# Side-chain swaps in a nanobody against a single-stranded DNA-binding protein

The starting design is a 118-residue nanobody with no reliably predicted position on its target, a single-stranded DNA-binding protein from an unclassified Demequina. Every structure and effect described here comes from a computed prediction, not a measurement.

Target sequence: MGRIGPGEETESHMAYIATGRVATEPELASADDGVEICTFRLAATRLDRCGNPQTEWFMVRLHGDDAAVARDTIAKGADVVATGTLRPVPGESRMLIDGASVALSG

Starting nanobody: QVQLVESGGGLVQAGGSLRLSCVVSGSTFNSNFKGWYRQAPGKQRELVAAIIGGDTTYYVDSVKGRFTISKDNAKKTVYLQMNSLKPEDTADYFCNLGVDPDTGEEVWGQGTQVTVSS

Numbering runs sequentially along each chain, without an antibody scheme. CDR1, CDR2 and CDR3 are the nanobody's variable loops.

## Phe33His/Asn96Leu

What happens with histidine at CDR1 position 33 and leucine at the base of CDR3? Without a settled pose, neither old residue has identifiable partners.

The pair is predicted to stabilize the complex and becomes the running best. His33 hydrogen-bonds to target Glu56 and rests against target Met95, while Leu96 meets target Ser93. Either swap could be responsible.

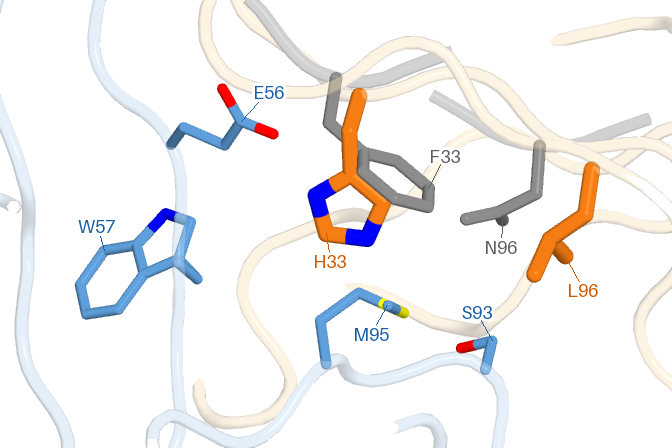
Phe33His/Asn96Leu near target Glu56, Ser93 and Met95, with old side chains gray, new ones orange and target residues blue. The close-ups each come from a single predicted structure, whose polar contacts are dashed; a bond that most other predictions lack is treated as absent in the text.

## His33Phe/Ile52Val

Ile52, in CDR2, lies against target Tyr16, Phe58, Leu86 and Met95. What if it shrinks to valine while His33, the partner of target Glu56, returns to phenylalanine?

This mutant scores above the running best and replaces it. Val52 keeps all those neighbors except Met95, and Phe33 touches target Glu56 and Met95. The histidine's hydrogen bond appears dispensable, and valine may fit the hydrophobic patch more comfortably.

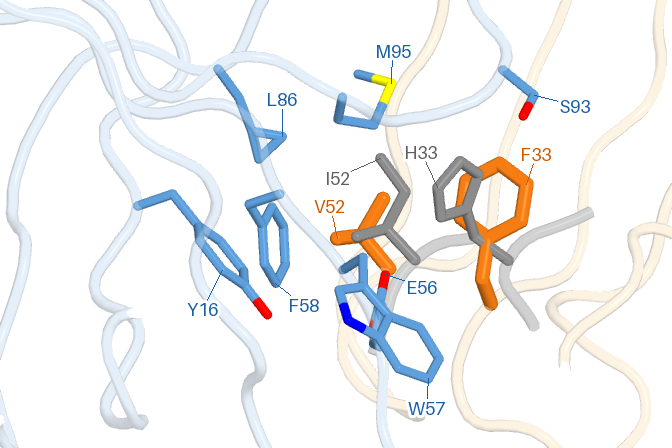
His33Phe/Ile52Val with target Tyr16, Glu56, Phe58, Leu86 and Met95.

## Tyr58Val

The nanobody's Tyr58, in CDR2, covers target Leu86, Pro88 and Met95. How does valine compare?

The calculation strongly disfavors it, and the nanobody loses its defined position. A short, branched side chain probably cannot span the surface that the ring covers.

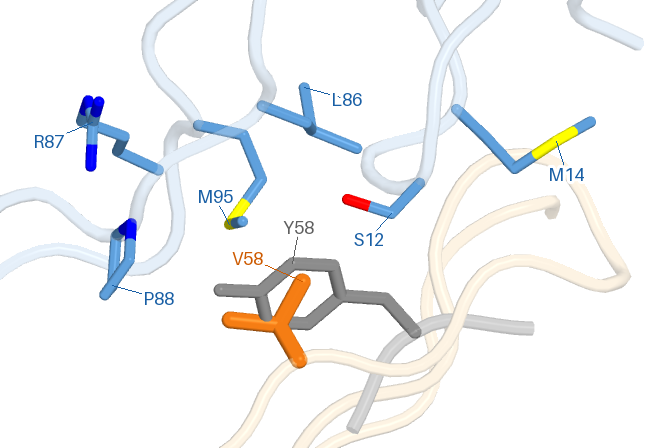
Tyr58Val beside target Leu86, Pro88 and Met95.

## Phe33Val/Val52Asp

Phe33 contacts target Glu56 and Met95, and Val52 sits among target Tyr16, Phe58 and Leu86. What do valine and aspartate do in their places?

Together they are predicted to impair binding severely, leaving no dependable pose. Burying a charge in a hydrophobic patch is a likely cost, though losing the ring may also matter.

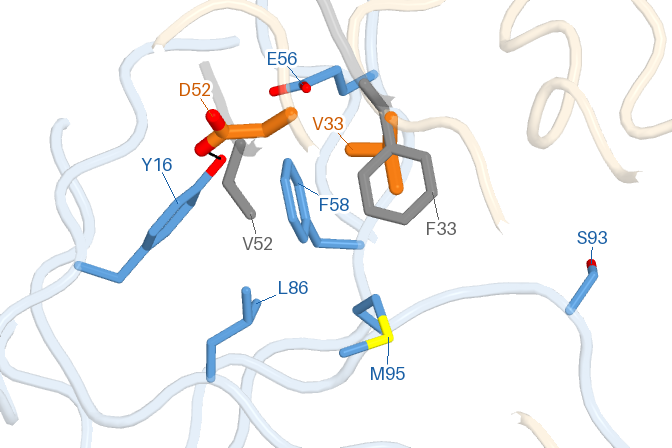
Phe33Val/Val52Asp with target Tyr16, Glu56, Phe58, Leu86 and Met95.

## Leu96Arg

Leu96 now only grazes target Ser93. What does a long, positively charged arginine do here?

The mutant scores far below the running best and cannot be placed with confidence. So faint a contact does not explain the drop, but arginine may disturb the base of CDR3.

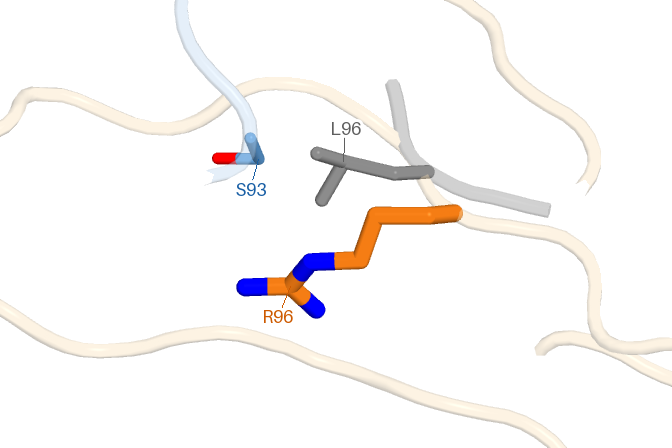
Leu96Arg near target Ser93.

## Leu96Tyr

What about replacing the same leucine, at the edge of target Ser93, with an uncharged tyrosine?

The swap is predicted to destabilize the complex greatly, and no clear pose emerges. Since arginine and tyrosine are both larger than leucine, limited room is a plausible shared cause.

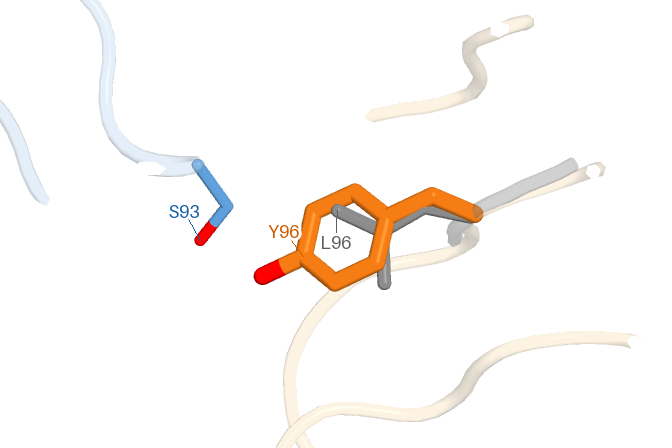
Leu96Tyr laid onto the earlier design's pose, near target Ser93.

## Gly53Asn/Tyr58Val

The backbone of Gly53, in CDR2, hydrogen-bonds to target Tyr16, Arg46 and Glu56. What if it becomes asparagine while valine replaces the Tyr58 ring over target Leu86, Pro88 and Met95?

The pair is heavily disfavored, with no settled arrangement. Tyr58Val does this alone, so asparagine's own effect remains unknown.

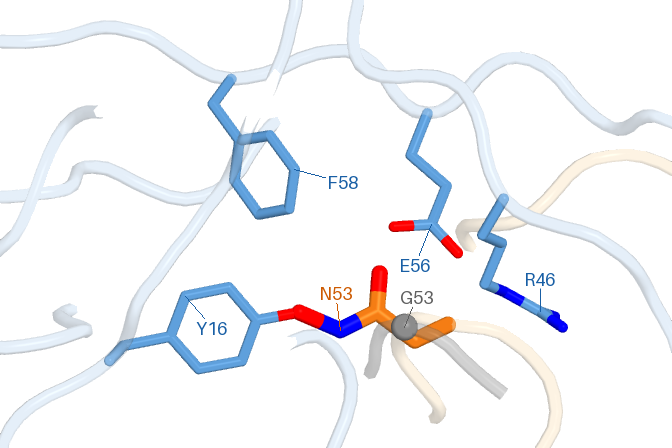
Gly53Asn among target Tyr16, Arg46, Glu56 and Phe58.

## Ser31Thr

Ser31, in CDR1, brushes target Gln54. Does threonine's extra methyl group matter?

The mutant scores below the running best. Thr31 finds no steady partner, and although the nanobody's Asn32 gains a hydrogen bond to the backbone of target Gln54, its Asn30 and Asn73 lose touch with target Asp48 and Arg49. The branched side chain may nudge the loop.

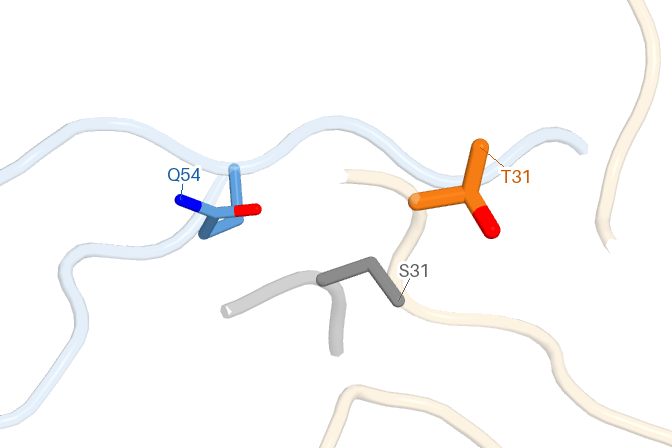
Ser31Thr beside target Gln54.

## Gly53Asn/Tyr58Leu

Gly53 makes backbone bonds to target Tyr16, Arg46 and Glu56, and Tyr58 lies over the patch around target Pro88. How does asparagine at 53 fare alongside leucine at 58?

Predicted binding is badly impaired, and the pose becomes uncertain. Leucine is longer than valine but still lacks a flat ring, and asparagine may crowd the backbone bonds. This mutant cannot separate the two.

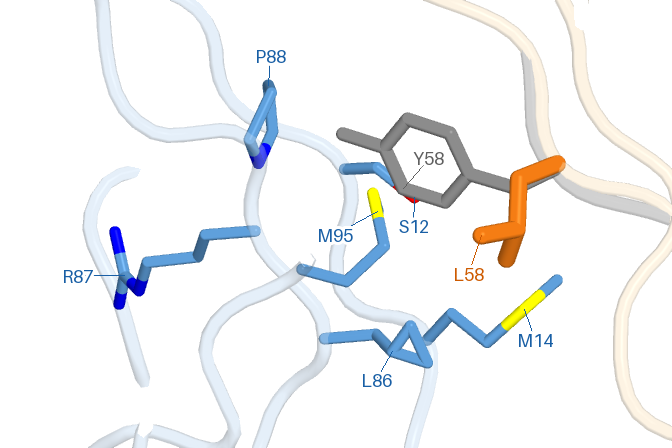
Tyr58Leu laid onto the earlier design's pose, with target Leu86, Pro88 and Met95.

## Asn32His/Pro101Asp

Asn32, in CDR1, leans on target Glu56, while Pro101, in CDR3, has no consistent partner. What do histidine and aspartate change?

The calculation favors the pair, making it the running best. His32 hydrogen-bonds to both the side chain and backbone of target Arg46, and touches target Asp48, Gln54 and Glu56. Asp101 bonds to the backbone of target Thr55. Both add polar contacts along the target's strands, so either or both may contribute.

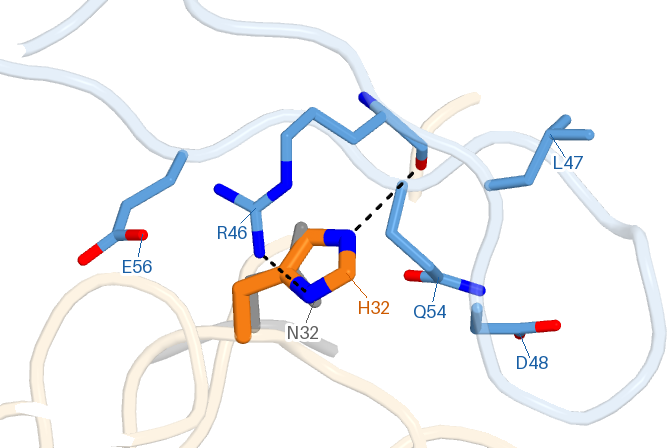
Asn32His with target Arg46, Asp48, Gln54 and Glu56.

## Leu96Asn

Leu96 still makes only glancing contact with target Ser93. What if the original asparagine returns?

The reversal is predicted to improve binding and is carried forward. Asn96 itself hardly reaches the target, but His32 gains a hydrogen bond to the backbone of target Gln54, and the nanobody's Val99 and Asp101 meet target Arg94 and Arg41, respectively. The benefit looks indirect, perhaps arising from how CDR3 is seated.

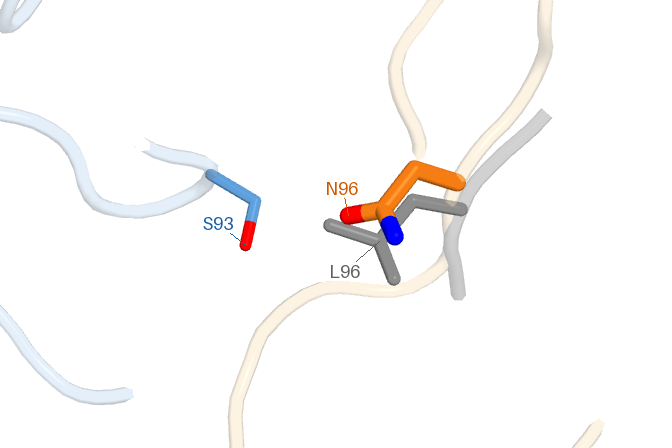
Leu96Asn near target Ser93.

## Asn30Asp/Glu106Phe

Asn30, in CDR1, hydrogen-bonds to target Asp48 and Arg49, and Glu106, in CDR3, to target Ser93. What follows from making the first acidic and the second aromatic?

The pair scores below the running best. Asp30 forms a salt bridge with target Arg49 but sits close to the negative Asp48 next door, while Phe106 touches target Ser93 without a hydrogen bond. Repulsion and the lost bond may outweigh the new attraction.

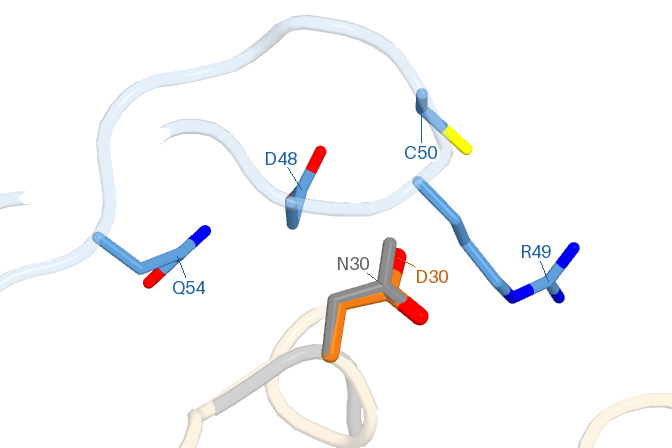
Asn30Asp beside target Asp48 and Arg49.

## Val99Ile/Asp100Arg

In CDR3, Val99 rests on target Arg94 and Asp100 skims target Trp57. How does the loop respond to more bulk and a reversed charge?

The swaps are predicted to destabilize the complex sharply, and no trustworthy pose remains. A new positive charge near target Arg41 and Arg94 could be repelled, though isoleucine may share the blame.

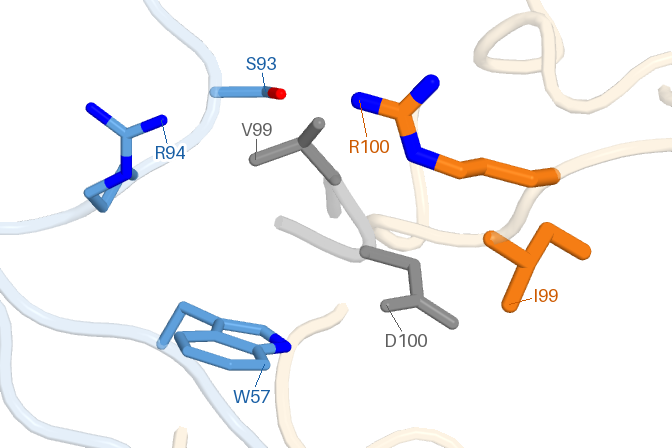
Val99Ile/Asp100Arg laid onto the earlier design's pose, with target Trp57, Ser93 and Arg94.

## Tyr58Leu

In the running best, the nanobody's Tyr58 contacts target Pro88 and Met95. What does leucine do here on its own?

It scores far lower and leaves the nanobody's placement unresolved. Taken with the valine result, this suggests that hydrophobicity is not enough and that tyrosine's shape or reach matters.

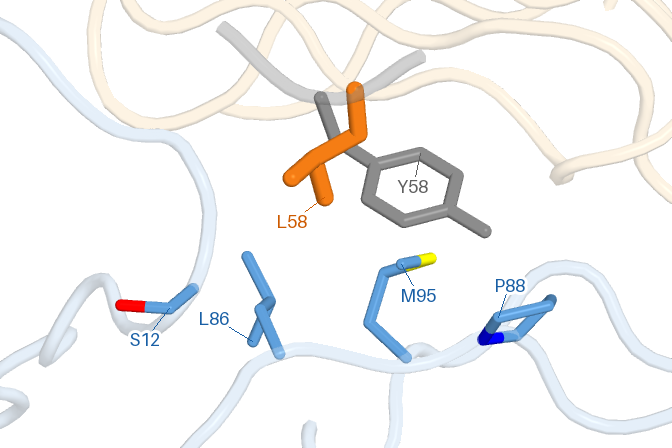
Tyr58Leu with target Leu86, Pro88 and Met95.

## Val52Leu/Asn96Glu

Val52 nestles against target Tyr16, Phe58 and Leu86, while Asn96 scarcely meets target Ser93. What if both grow longer and the second gains a charge?

The calculation strongly disfavors the result and finds no convincing pose. Leucine may overfill the patch, or glutamate may unsettle CDR3, as other larger residues at 96 seem to do.

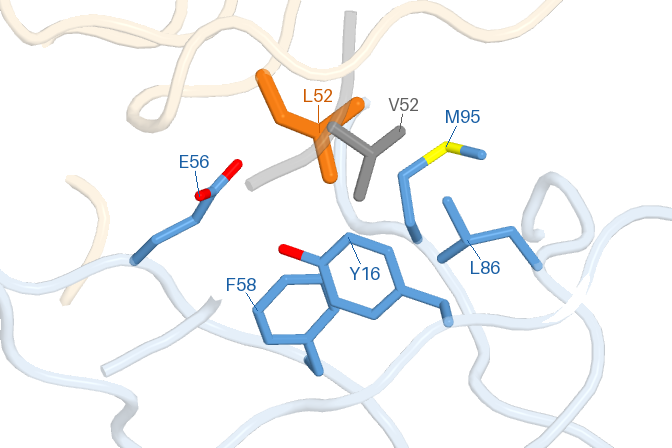
Val52Leu among target Tyr16, Phe58, Leu86 and Met95.

## Gly53Phe

Gly53 now hydrogen-bonds through its backbone to target Arg46 and Glu56. What does adding an aromatic ring do?

It is predicted to impair binding greatly. Phe53 contacts target Ala44, Thr45, Arg46, Glu56 and Phe58, and its backbone trades target Arg46 for Tyr16 as a partner. Meanwhile, His32 loses its bonds to the target backbone, and Asn30 its bond to target Asp48. The ring appears to gain its contacts by displacing CDR1.

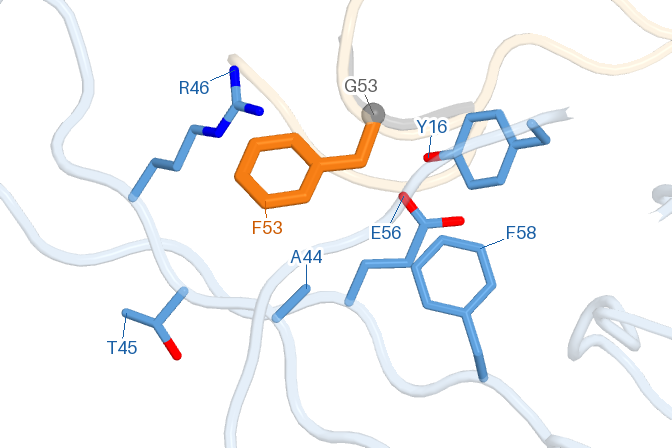
Gly53Phe with target Tyr16, Ala44, Thr45, Arg46, Glu56 and Phe58.

## Phe33Met/Glu106Leu

Phe33 lies against target Glu56 and Met95, and Glu106 hydrogen-bonds to target Ser93. How do methionine and leucine compare?

The mutant falls far below the running best, and its pose shifts. Met33 keeps the same neighbors and adds a backbone bond to target Glu56, but Leu106 has no lasting contact. The nanobody also loses hydrogen bonds from Asn30 to target Asp48 and from His32 to the backbone of target Arg46. Either swap could drive the shift.

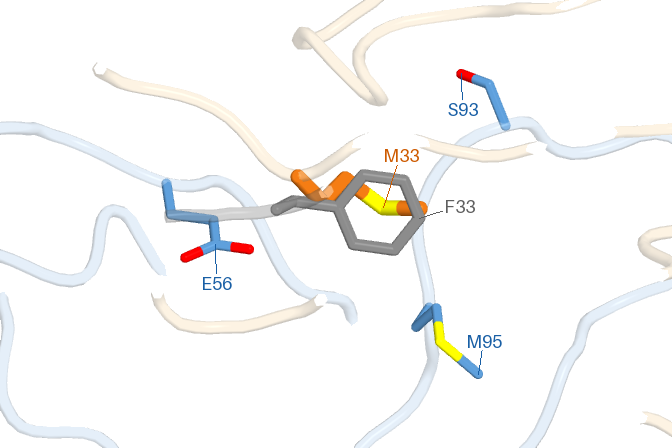
Phe33Met near target Glu56, Ser93 and Met95.

## Asn32His/Ile52Val/Pro101Asp: what this target wants

The best design overall is the one left by Leu96Asn. With positions 33 and 96 restored, it differs from the start only by Asn32His/Ile52Val/Pro101Asp, yet it scores far above it and has a confidently predicted interface.

Final nanobody: QVQLVESGGGLVQAGGSLRLSCVVSGSTFNSHFKGWYRQAPGKQRELVAAIVGGDTTYYVDSVKGRFTISKDNAKKTVYLQMNSLKPEDTADYFCNLGVDDDTGEEVWGQGTQVTVSS

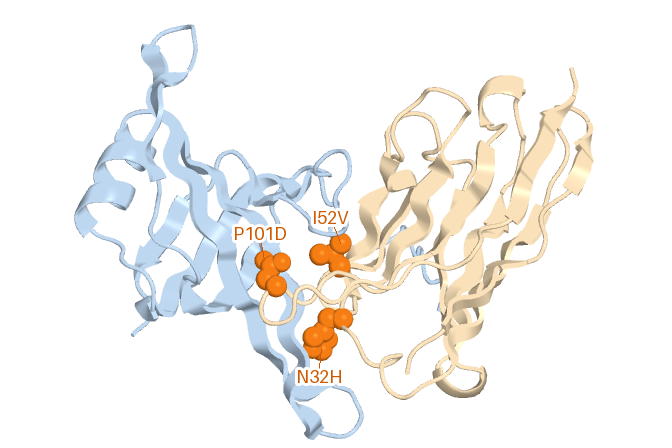
The final complex, with the target pale blue, the nanobody pale orange and side chains that differ from the start as orange spheres.

The predictions favor a closely fitted hydrophobic center. The nanobody places a compact Val52 against target Tyr16, Phe58 and Leu86, and the rings of Phe33 and Tyr58 around target Met95, with Tyr58 and framework Leu47 also covering target Pro88.

Around that center, they favor matched polar groups. Gly53 and His32 hydrogen-bond to the target strands carrying Arg46, Gln54 and Glu56, a neutral Asn30 serves both target Asp48 and Arg49, and Glu106 bonds to target Ser93. Asp101 forms salt bridges with target Arg41 and Arg94. At nanobody position 96, a small asparagine is preferred despite minimal contact.

On the nanobody, the calculation disfavors valine or leucine at 58, a ring at 53, bulk at 96 and threonine at 31. Paired swaps also caution, less directly, against acids at 30 or 52, arginine at 100 and hydrophobic residues at 106. Extra contacts seem to count for little when they cost the hydrogen bonds already in place.